# Designing a minibinder against an MTH1187 family thiamine-binding protein: what each change does

The residue to notice on this target is a glycine. It sits where a helix ends and a loop begins, with a lysine a few residues to either side, so a binder here meets exposed backbone and positive charge together. The target is an MTH1187 family thiamine-binding protein from Nitrososphaerota, and the sequence may be one domain of it.

Target: MITAEISLVHVGSRSGTSMSKEIAIAFDAISGIKDLRATLTPLGTQIQSNSMVDILNAINIAHEAVKSSGIKRIISIVHIDERLDKEQNLDQKVDSVINKLK

Starting binder, a 92-residue minibinder: SLKYKEIRDKMKKLAGKVEDEDEGIKSIFGSLDSLTAFGLILYNQFGDELSAEEIMEVVRRVFREAKESGEDDSYEIYRRAKRAFREAIEKR

Modelled complex:
Amino acid sequence: MITAEISLVHVGSRSGTSMSKEIAIAFDAISGIKDLRATLTPLGTQIQSNSMVDILNAINIAHEAVKSSGIKRIISIVHIDERLDKEQNLDQKVDSVINKLK
Amino acid sequence: SLKYKEIRDKMKKLAGKVEDEDEGIKSIFGSLDSLTAFGLILYNQFGDELSAEEIMEVVRRVFREAKESGEDDSYEIYRRAKRAFREAIEKR
Repeated sequence: MITAEISLVHVGSRSGTSMSKEIAIAFDAISGIKDLRATLTPLGTQIQSNSMVDILNAINIAHEAVKSSGIKRIISIVHIDERLDKEQNLDQKVDSVINKLK
Repeated sequence: SLKYKEIRDKMKKLAGKVEDEDEGIKSIFGSLDSLTAFGLILYNQFGDELSAEEIMEVVRRVFREAKESGEDDSYEIYRRAKRAFREAIEKR
């Protein structure tokens, strides 16, 4: 299982500072990728898949969503976690921390 | 992949043709890159059922209708396009 998070930042927005429309387009399109789970968070979109190709495709879709709004420069912050020593999904990452809290 | 580059180049060509032929419709976003990106997002979702040509033709229609109704919200235009594609796939 590969888990990732993408946060979109853009430069020179024609619609002011809001990116909610672009994030909505990106999230909806990413959620359509077969065998990929997407979760919307306050700071970005968290995704999980067994396919690195689908993770990379999700990042590409996020950039295309921003381009579709007329933005000419896009900065994204991407965190990818691929564990080869054990299987771990997004829920288990959270549970691992919560289980440490007494 | 080589397949993504081929589809992107094809979509860009189709978007250029739409922009050249439809004087009453400019992309709400004002560029060839924006129209191409819109087509690519929809190709990701519907490319197994619809050709790039069919996708861009629906996109052209949705943008024309959005302009006529005064809709400039990109998410709403995207939602209209998705609905139009589902209808096109289900029935003619």

The glycine is G70. Before it, the target helix carries N57, N60, I61, E64, A65, K67, S68 and S69; after it come I71 and K72. A second helical patch offers K21, E22, A24, I25, D28 and A29. In the starting design, binder helix 2 covers the G70 side, with S31 hydrogen-bonded to K72 and S34 to the backbone of K67 and G70. Helix 4 covers the other patch, where K82 forms a salt bridge with D28.

The structures here are models, and every verdict on binding is a computed prediction, not a measurement. Each trial is compared with the template, meaning the best design so far.

## 1. S31→G and D33→Q

Both changes are in binder helix 2, and together they are predicted to bind far more tightly. The double change becomes the template. S31 gives up its hydrogen bond to K72. D33 had no lasting contact with the target, but Q33 hydrogen-bonds to K72 and to the backbone of K67 and I71, and also rests against K67 and G70. A likely reason is that glutamine's uncharged amide suits a surface rich in exposed backbone. The trial doesn't separate the two changes.

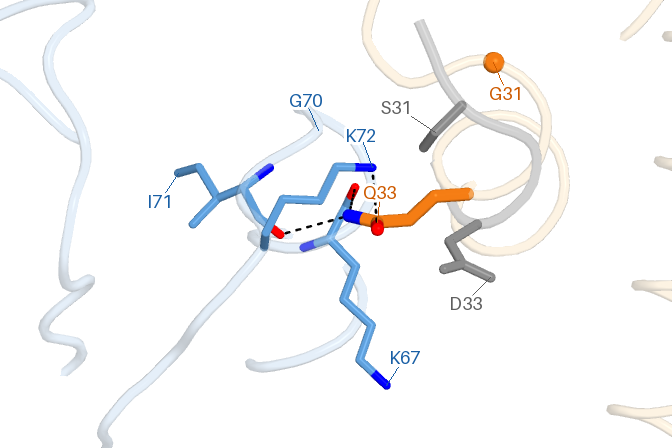
Close-up of S31→G and D33→Q, with the old side chains gray, the new ones orange and target residues K67, G70, I71 and K72 blue. In every panel, a dashed line is a polar contact in that particular model; the text counts only contacts that most of the models share.

## 2. F38→Q

F38, also in helix 2, lies against the target's S68. Swapping it for glutamine leaves computed binding essentially level, so the template stays. Q38 still touches S68, and small contacts appear nearby, including one between A37 and E64. Presumably a polar side chain is acceptable here because S68 is itself small and polar.

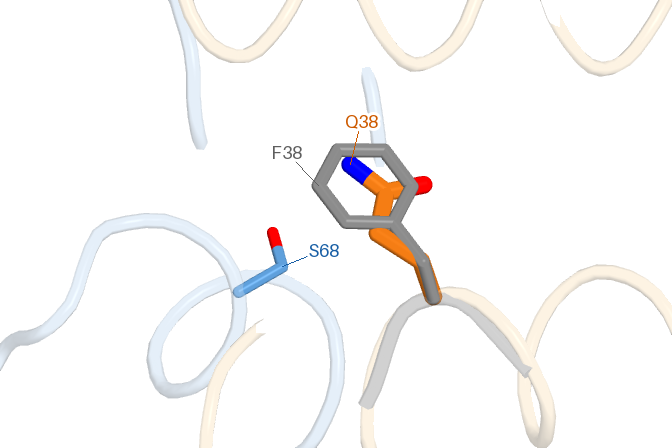
Close-up of F38→Q beside target residue S68.

## 3. Q33→Y

This change revisits the glutamine from trial 1, and predicted binding is far weaker. The template keeps Q33. The model finds no dependable placement for the variant, so there are no new contacts to read. What is at stake is Q33's set of hydrogen bonds to K72 and to the backbone of K67 and I71. Tyrosine is bulkier and lacks the amide, which probably makes it a poor substitute.

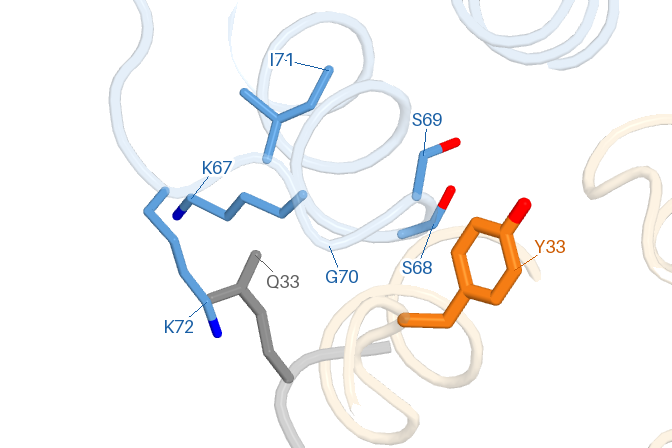
Close-up of Q33→Y, with the variant laid onto the earlier design's pose, near target residues K67, S68, S69, G70, I71 and K72.

## 4. F38→S and K82→H

One change is at the S68 contact in helix 2, the other at the salt bridge to D28 in helix 4. Computed binding goes down sharply, and the template is kept. Again the model offers no reliable pose. Histidine is often uncharged near neutral pH, so a weakened pairing with D28 may be to blame. Position 38 tolerated glutamine, which leans suspicion toward K82→H, but the pair was never split.

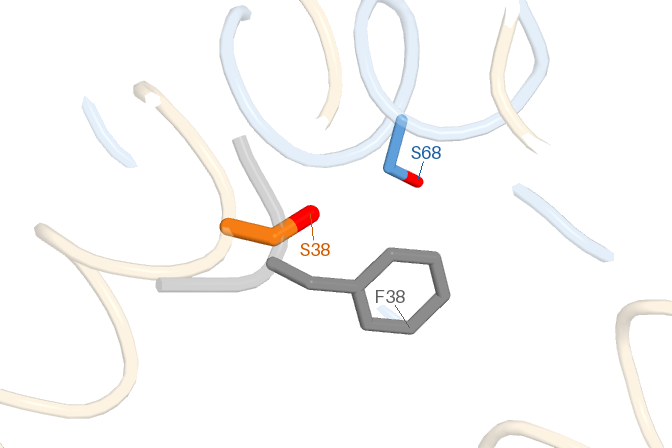
Close-up of F38→S, with the variant laid onto the earlier design's pose, near target residue S68.

## 5. A37→G and D73→E

A37, in helix 2, touches the target's K67 and S68, while D73, in a loop, lies against K21. With both changed, the design is predicted to bind much more weakly, and the template stands. No trustworthy pose emerges. Glycine removes a methyl group and makes a helix more flexible, which could matter at a contact position. D73→E keeps the charge but lengthens the side chain, and its share of the loss is unknown.

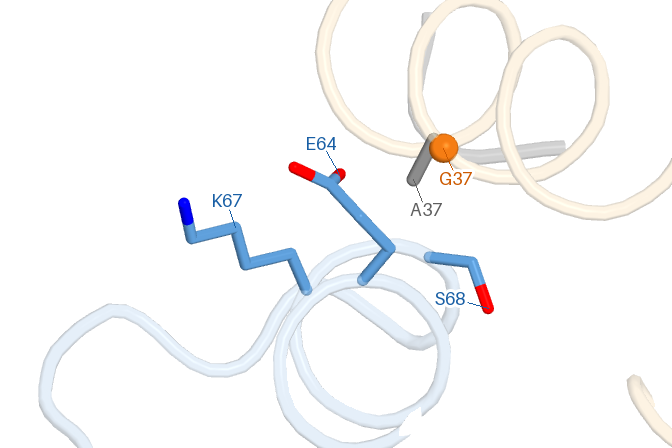
Close-up of A37→G near target residues E64, K67 and S68.

## 6. D73→W

Here the loop aspartate beside K21 becomes tryptophan. Predicted binding is weaker, so D73 remains in the template. The contacts alone would suggest otherwise: W73 reaches R14, K21, E22, I25, S68 and S69, and hydrogen-bonds to the backbone of S68. In exchange, S74 loses its hydrogen bond to S69 and Y75 loses its contact with K21. One plausible cost is the loss of a negative charge close to K21 and R14.

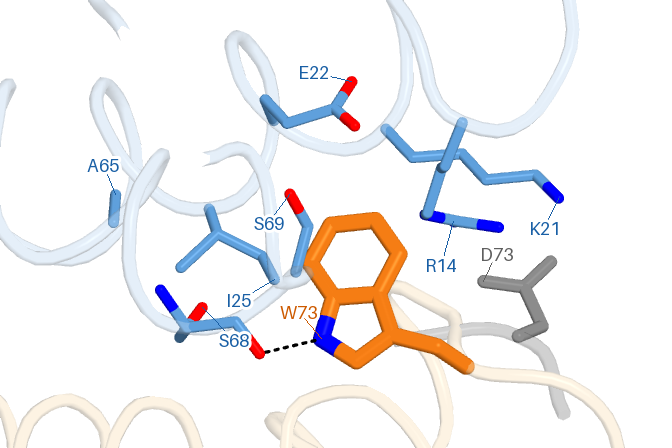
Close-up of D73→W among target residues R14, K21, E22, I25, A65, S68 and S69.

## 7. A37→S, Q45→L and Y78→L

The first two changes are in helix 2 and the third is in helix 4. The combination is predicted to bind far more weakly, and none of it is carried forward. No firm pose is available. In the template, Q45 makes only a marginal contact with A29, whereas Y78 lies against I25 and D28 and hydrogen-bonds to D28. Leucine cannot make that hydrogen bond, a reasonable suspect, though the trial cannot single it out.

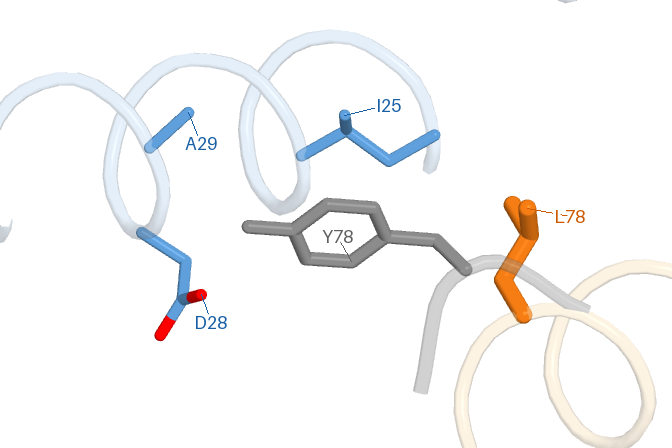
Close-up of Y78→L, with the variant laid onto the earlier design's pose, near target residues I25, D28 and A29.

## 8. G30→D

G30 sits in the loop leading into helix 2, only lightly in contact with G70 and K72. Changing it to aspartate makes computed binding go up, and D30 joins the template. The new side chain forms a salt bridge with K72, and neighboring F29 now touches S69. Opposite charges meeting at K72 are the natural explanation.

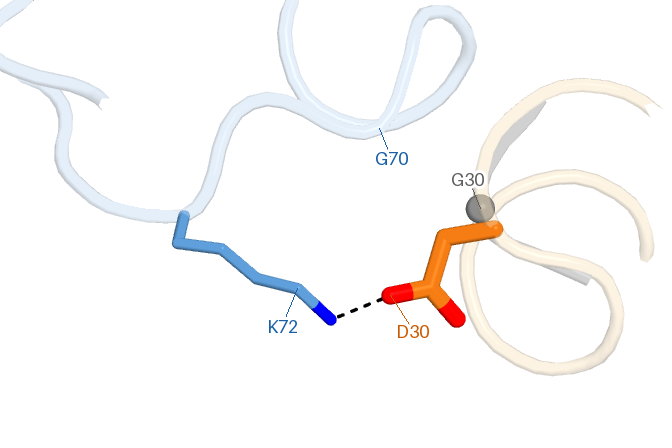
Close-up of G30→D near target residues G70 and K72.

## 9. R8→K, F38→L and L40→I

One change is in helix 1 and two are in helix 2. Together they are predicted to bind more tightly, and all three enter the template. The contacts don't explain why. K8 ends up near K67, a like charge. L38 has only a slight contact with S68, and I40 keeps L40's contact with E64. S74 now touches S69, but Y4 loses its hydrogen bond to N60 and Q33 its contact with G70. The credit belongs to the set.

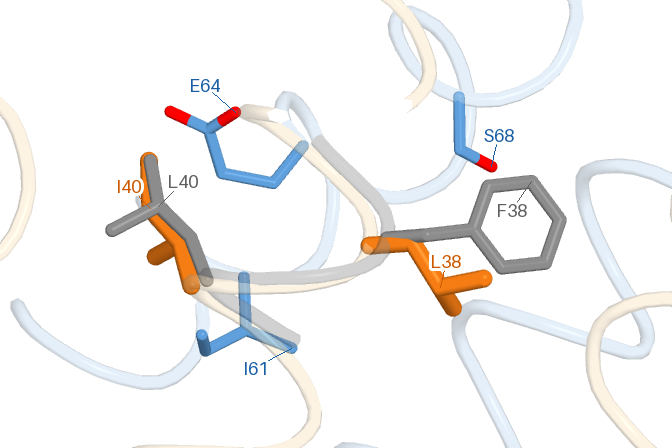
Close-up of F38→L and L40→I near target residues I61, E64 and S68.

## 10. A37→S and D72→E

A37 now touches E64, K67 and S68, while D72, in a loop, has no lasting contact with the target. With both changed, predicted binding is weaker, and the template is unchanged. S37 keeps all the old contacts and adds a hydrogen bond to E64. Yet Q33 loses its hydrogen bonds to K72 and to the backbone of K67 and I71, which probably outweighs that gain. E72 still touches nothing.

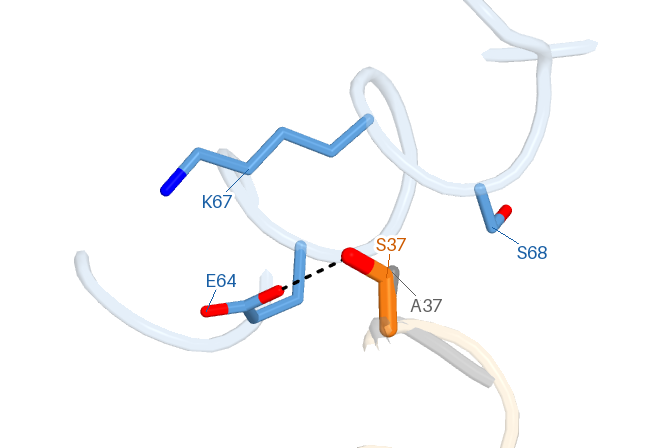
Close-up of A37→S near target residues E64, K67 and S68.

## 11. S34→I

S34, in helix 2, lies against S68 and hydrogen-bonds to its backbone. As isoleucine, it is predicted to bind more weakly, so the template keeps serine. I34 touches both S68 and G70, but its hydrocarbon side chain cannot hydrogen-bond, which likely leaves a polar stretch of backbone unsatisfied. F29 also loses its contact with S69.

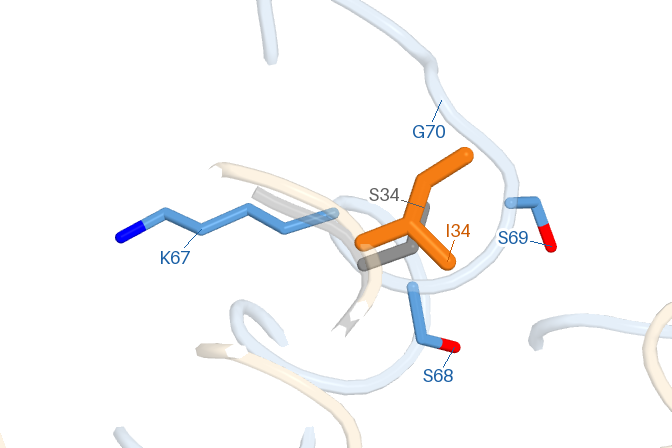
Close-up of S34→I near target residues K67, S68, S69 and G70.

## 12. Y75→L

Y75, in helix 4, rests on K21, A24 and I25. Replacing it with leucine barely moves computed binding, and the template stays as it is. L75 still covers K21 and A24 but lets go of I25. Since Y75 made no hydrogen bond to the target, a greasy side chain of moderate size may do the job about as well.

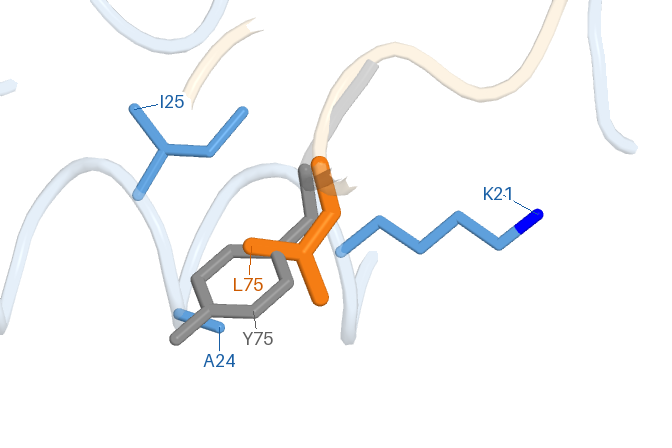
Close-up of Y75→L near target residues K21, A24 and I25.

## 13. Y4→F, A37→S and Y75→L

This trial joins a helix 1 change to two positions already seen. The trio is predicted to bind more weakly, and the template holds. F4 still touches N60 and now E64, but without its hydroxyl it loses the hydrogen bond to E64. S37 gains one to E64, while Q33 loses its bond to K72. Y75→L was neutral alone, so the cost probably lies with the other two changes.

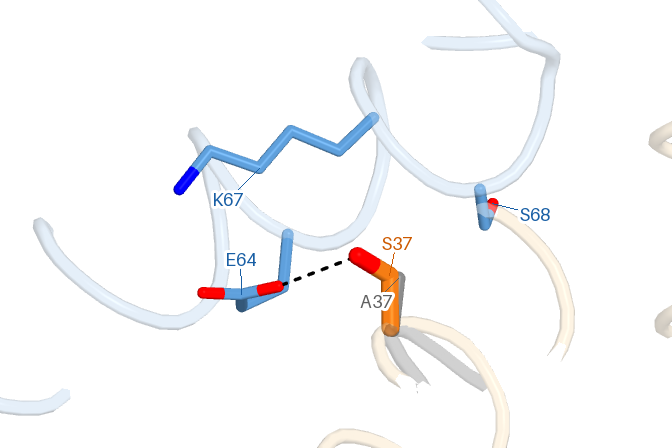
Close-up of A37→S near target residues E64, K67 and S68.

## 14. A37→N

This time position 37 changes alone, to asparagine. Computed binding falls steeply, and alanine stays in the template. N37 gains a hydrogen bond to E64 and still touches K67 and S68, but Q33 again loses its hydrogen bond to K72. The larger polar side chain seems to disturb its surroundings more than its new bond repays.

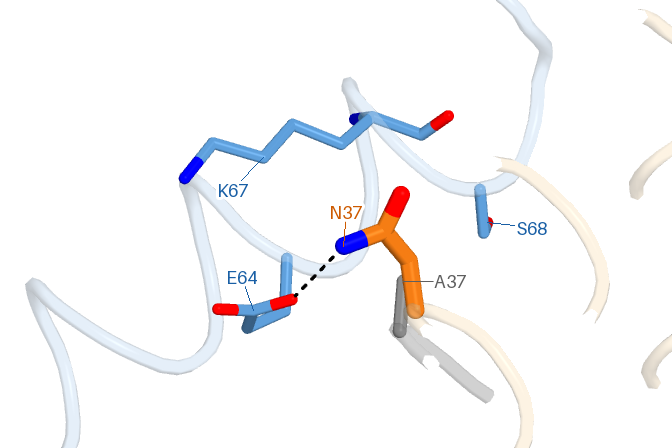
Close-up of A37→N near target residues E64, K67 and S68.

## 15. F29→Y and A37→F

F29 is the loop residue touching S69, and A37 now receives a large aromatic ring. Predicted binding is much weaker, and neither change is kept. F37 touches the same three residues as alanine did, but Y29 loses S69 and D30 loses its salt bridge with K72. A ring in place of a methyl group may push the nearby loop away, although F29→Y could contribute.

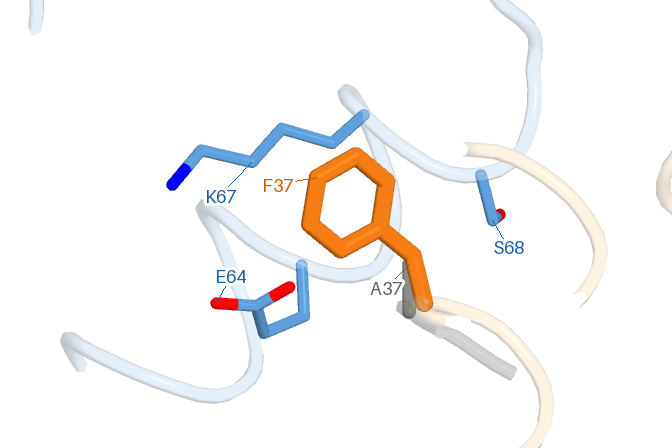
Close-up of A37→F near target residues E64, K67 and S68.

## 16. Y4→F, D9→A and S34→I

Two changes are in helix 1 and one is in helix 2. The design is predicted to bind far more weakly, leaving the template in place. No dependable pose supports a contact-by-contact reading. S34→I was already unfavorable alone, probably for want of its backbone hydrogen bond, but this drop is larger. D9 had no lasting contact with the target, so the contacts don't account for the rest.

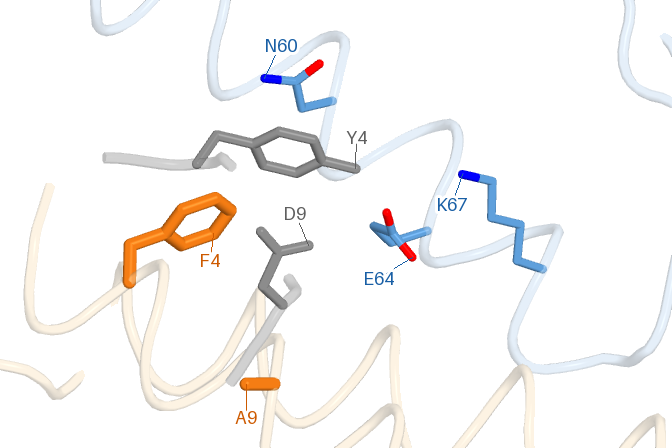
Close-up of Y4→F and D9→A, with the variant laid onto the earlier design's pose, near target residues N60, E64 and K67.

## 17. Y4→F, M11→F and Y75→L

Two helix 1 changes accompany the familiar one in helix 4. Computed binding is practically unchanged, and the template remains. F4 leaves N60 and E64 for L56 and N57, F11 touches nothing on the target, as M11 did before it, and L75 keeps K21, A24 and I25. Apparently Y4's hydrogen bond to E64 can be traded for nonpolar contact, at least in this company.

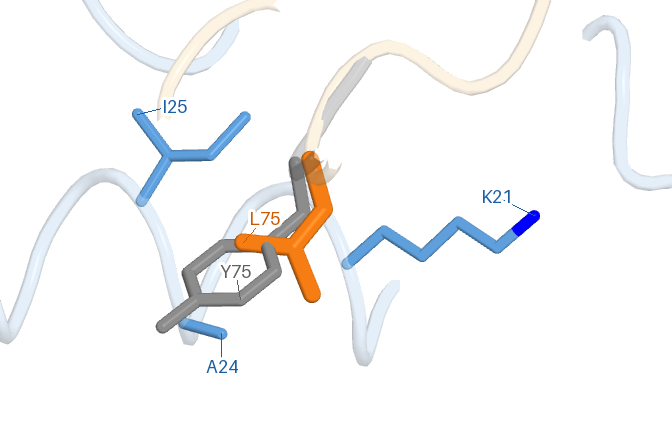
Close-up of Y75→L near target residues K21, A24 and I25.

## 18. S74→Y

S74, at the start of helix 4, touches S69 and hydrogen-bonds to it. With tyrosine there, predicted binding is far weaker, and the template keeps serine. Y74 gains contacts with I25 and S68, including hydrogen bonds to S68 and its backbone, while F29 loses S69. The contact list doesn't explain so large a drop; crowding by the bulkier side chain is a possibility.

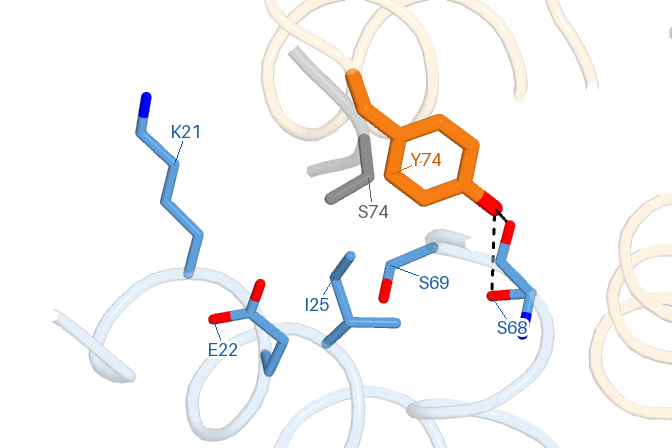
Close-up of S74→Y near target residues K21, E22, I25, S68 and S69.

## The best design

The best design is the template set in trial 9. It carries R8→K, G30→D, S31→G, D33→Q, F38→L and L40→I, and is predicted to bind far more tightly than the starting binder.

Final binder: SLKYKEIKDKMKKLAGKVEDEDEGIKSIFDGLQSLTALGIILYNQFGDELSAEEIMEVVRRVFREAKESGEDDSYEIYRRAKRAFREAIEKR

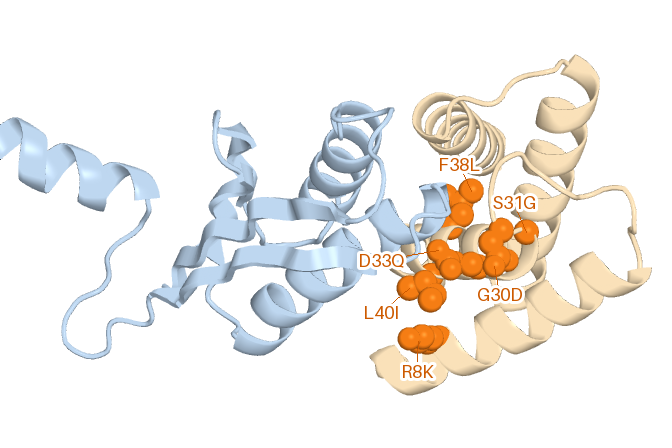
The whole final complex, with the target pale blue, the binder pale orange and the side chains that differ from the start shown as orange spheres.

## What this target wants from a binder

The predictions favor treating the G70 turn as a polar, positively charged surface. Position 33 wants glutamine, which can hydrogen-bond to K72 and the nearby backbone; tyrosine fares badly. Position 30 wants an acid to pair with K72. Position 34 wants a small hydrogen-bonding side chain such as serine, not isoleucine.

Position 37 is best left as alanine. Asparagine alone is costly, and glycine, serine and phenylalanine all appear only in combinations that lose. A new hydrogen bond to E64 does not rescue serine or asparagine.

On the other patch, keep serine at 74 and avoid tryptophan at 73. Y78 and K82 both engage D28, and the designs that changed them did poorly, though always alongside other changes. Position 75 needs only a sizable nonpolar or aromatic side chain, and position 38 is tolerant, with glutamine about as good as phenylalanine. Position 4 seems to accept phenylalanine in some combinations.

Above all, more contact is not automatically better here: W73 and Y74 both touch more of the target, and both are predicted to bind more weakly.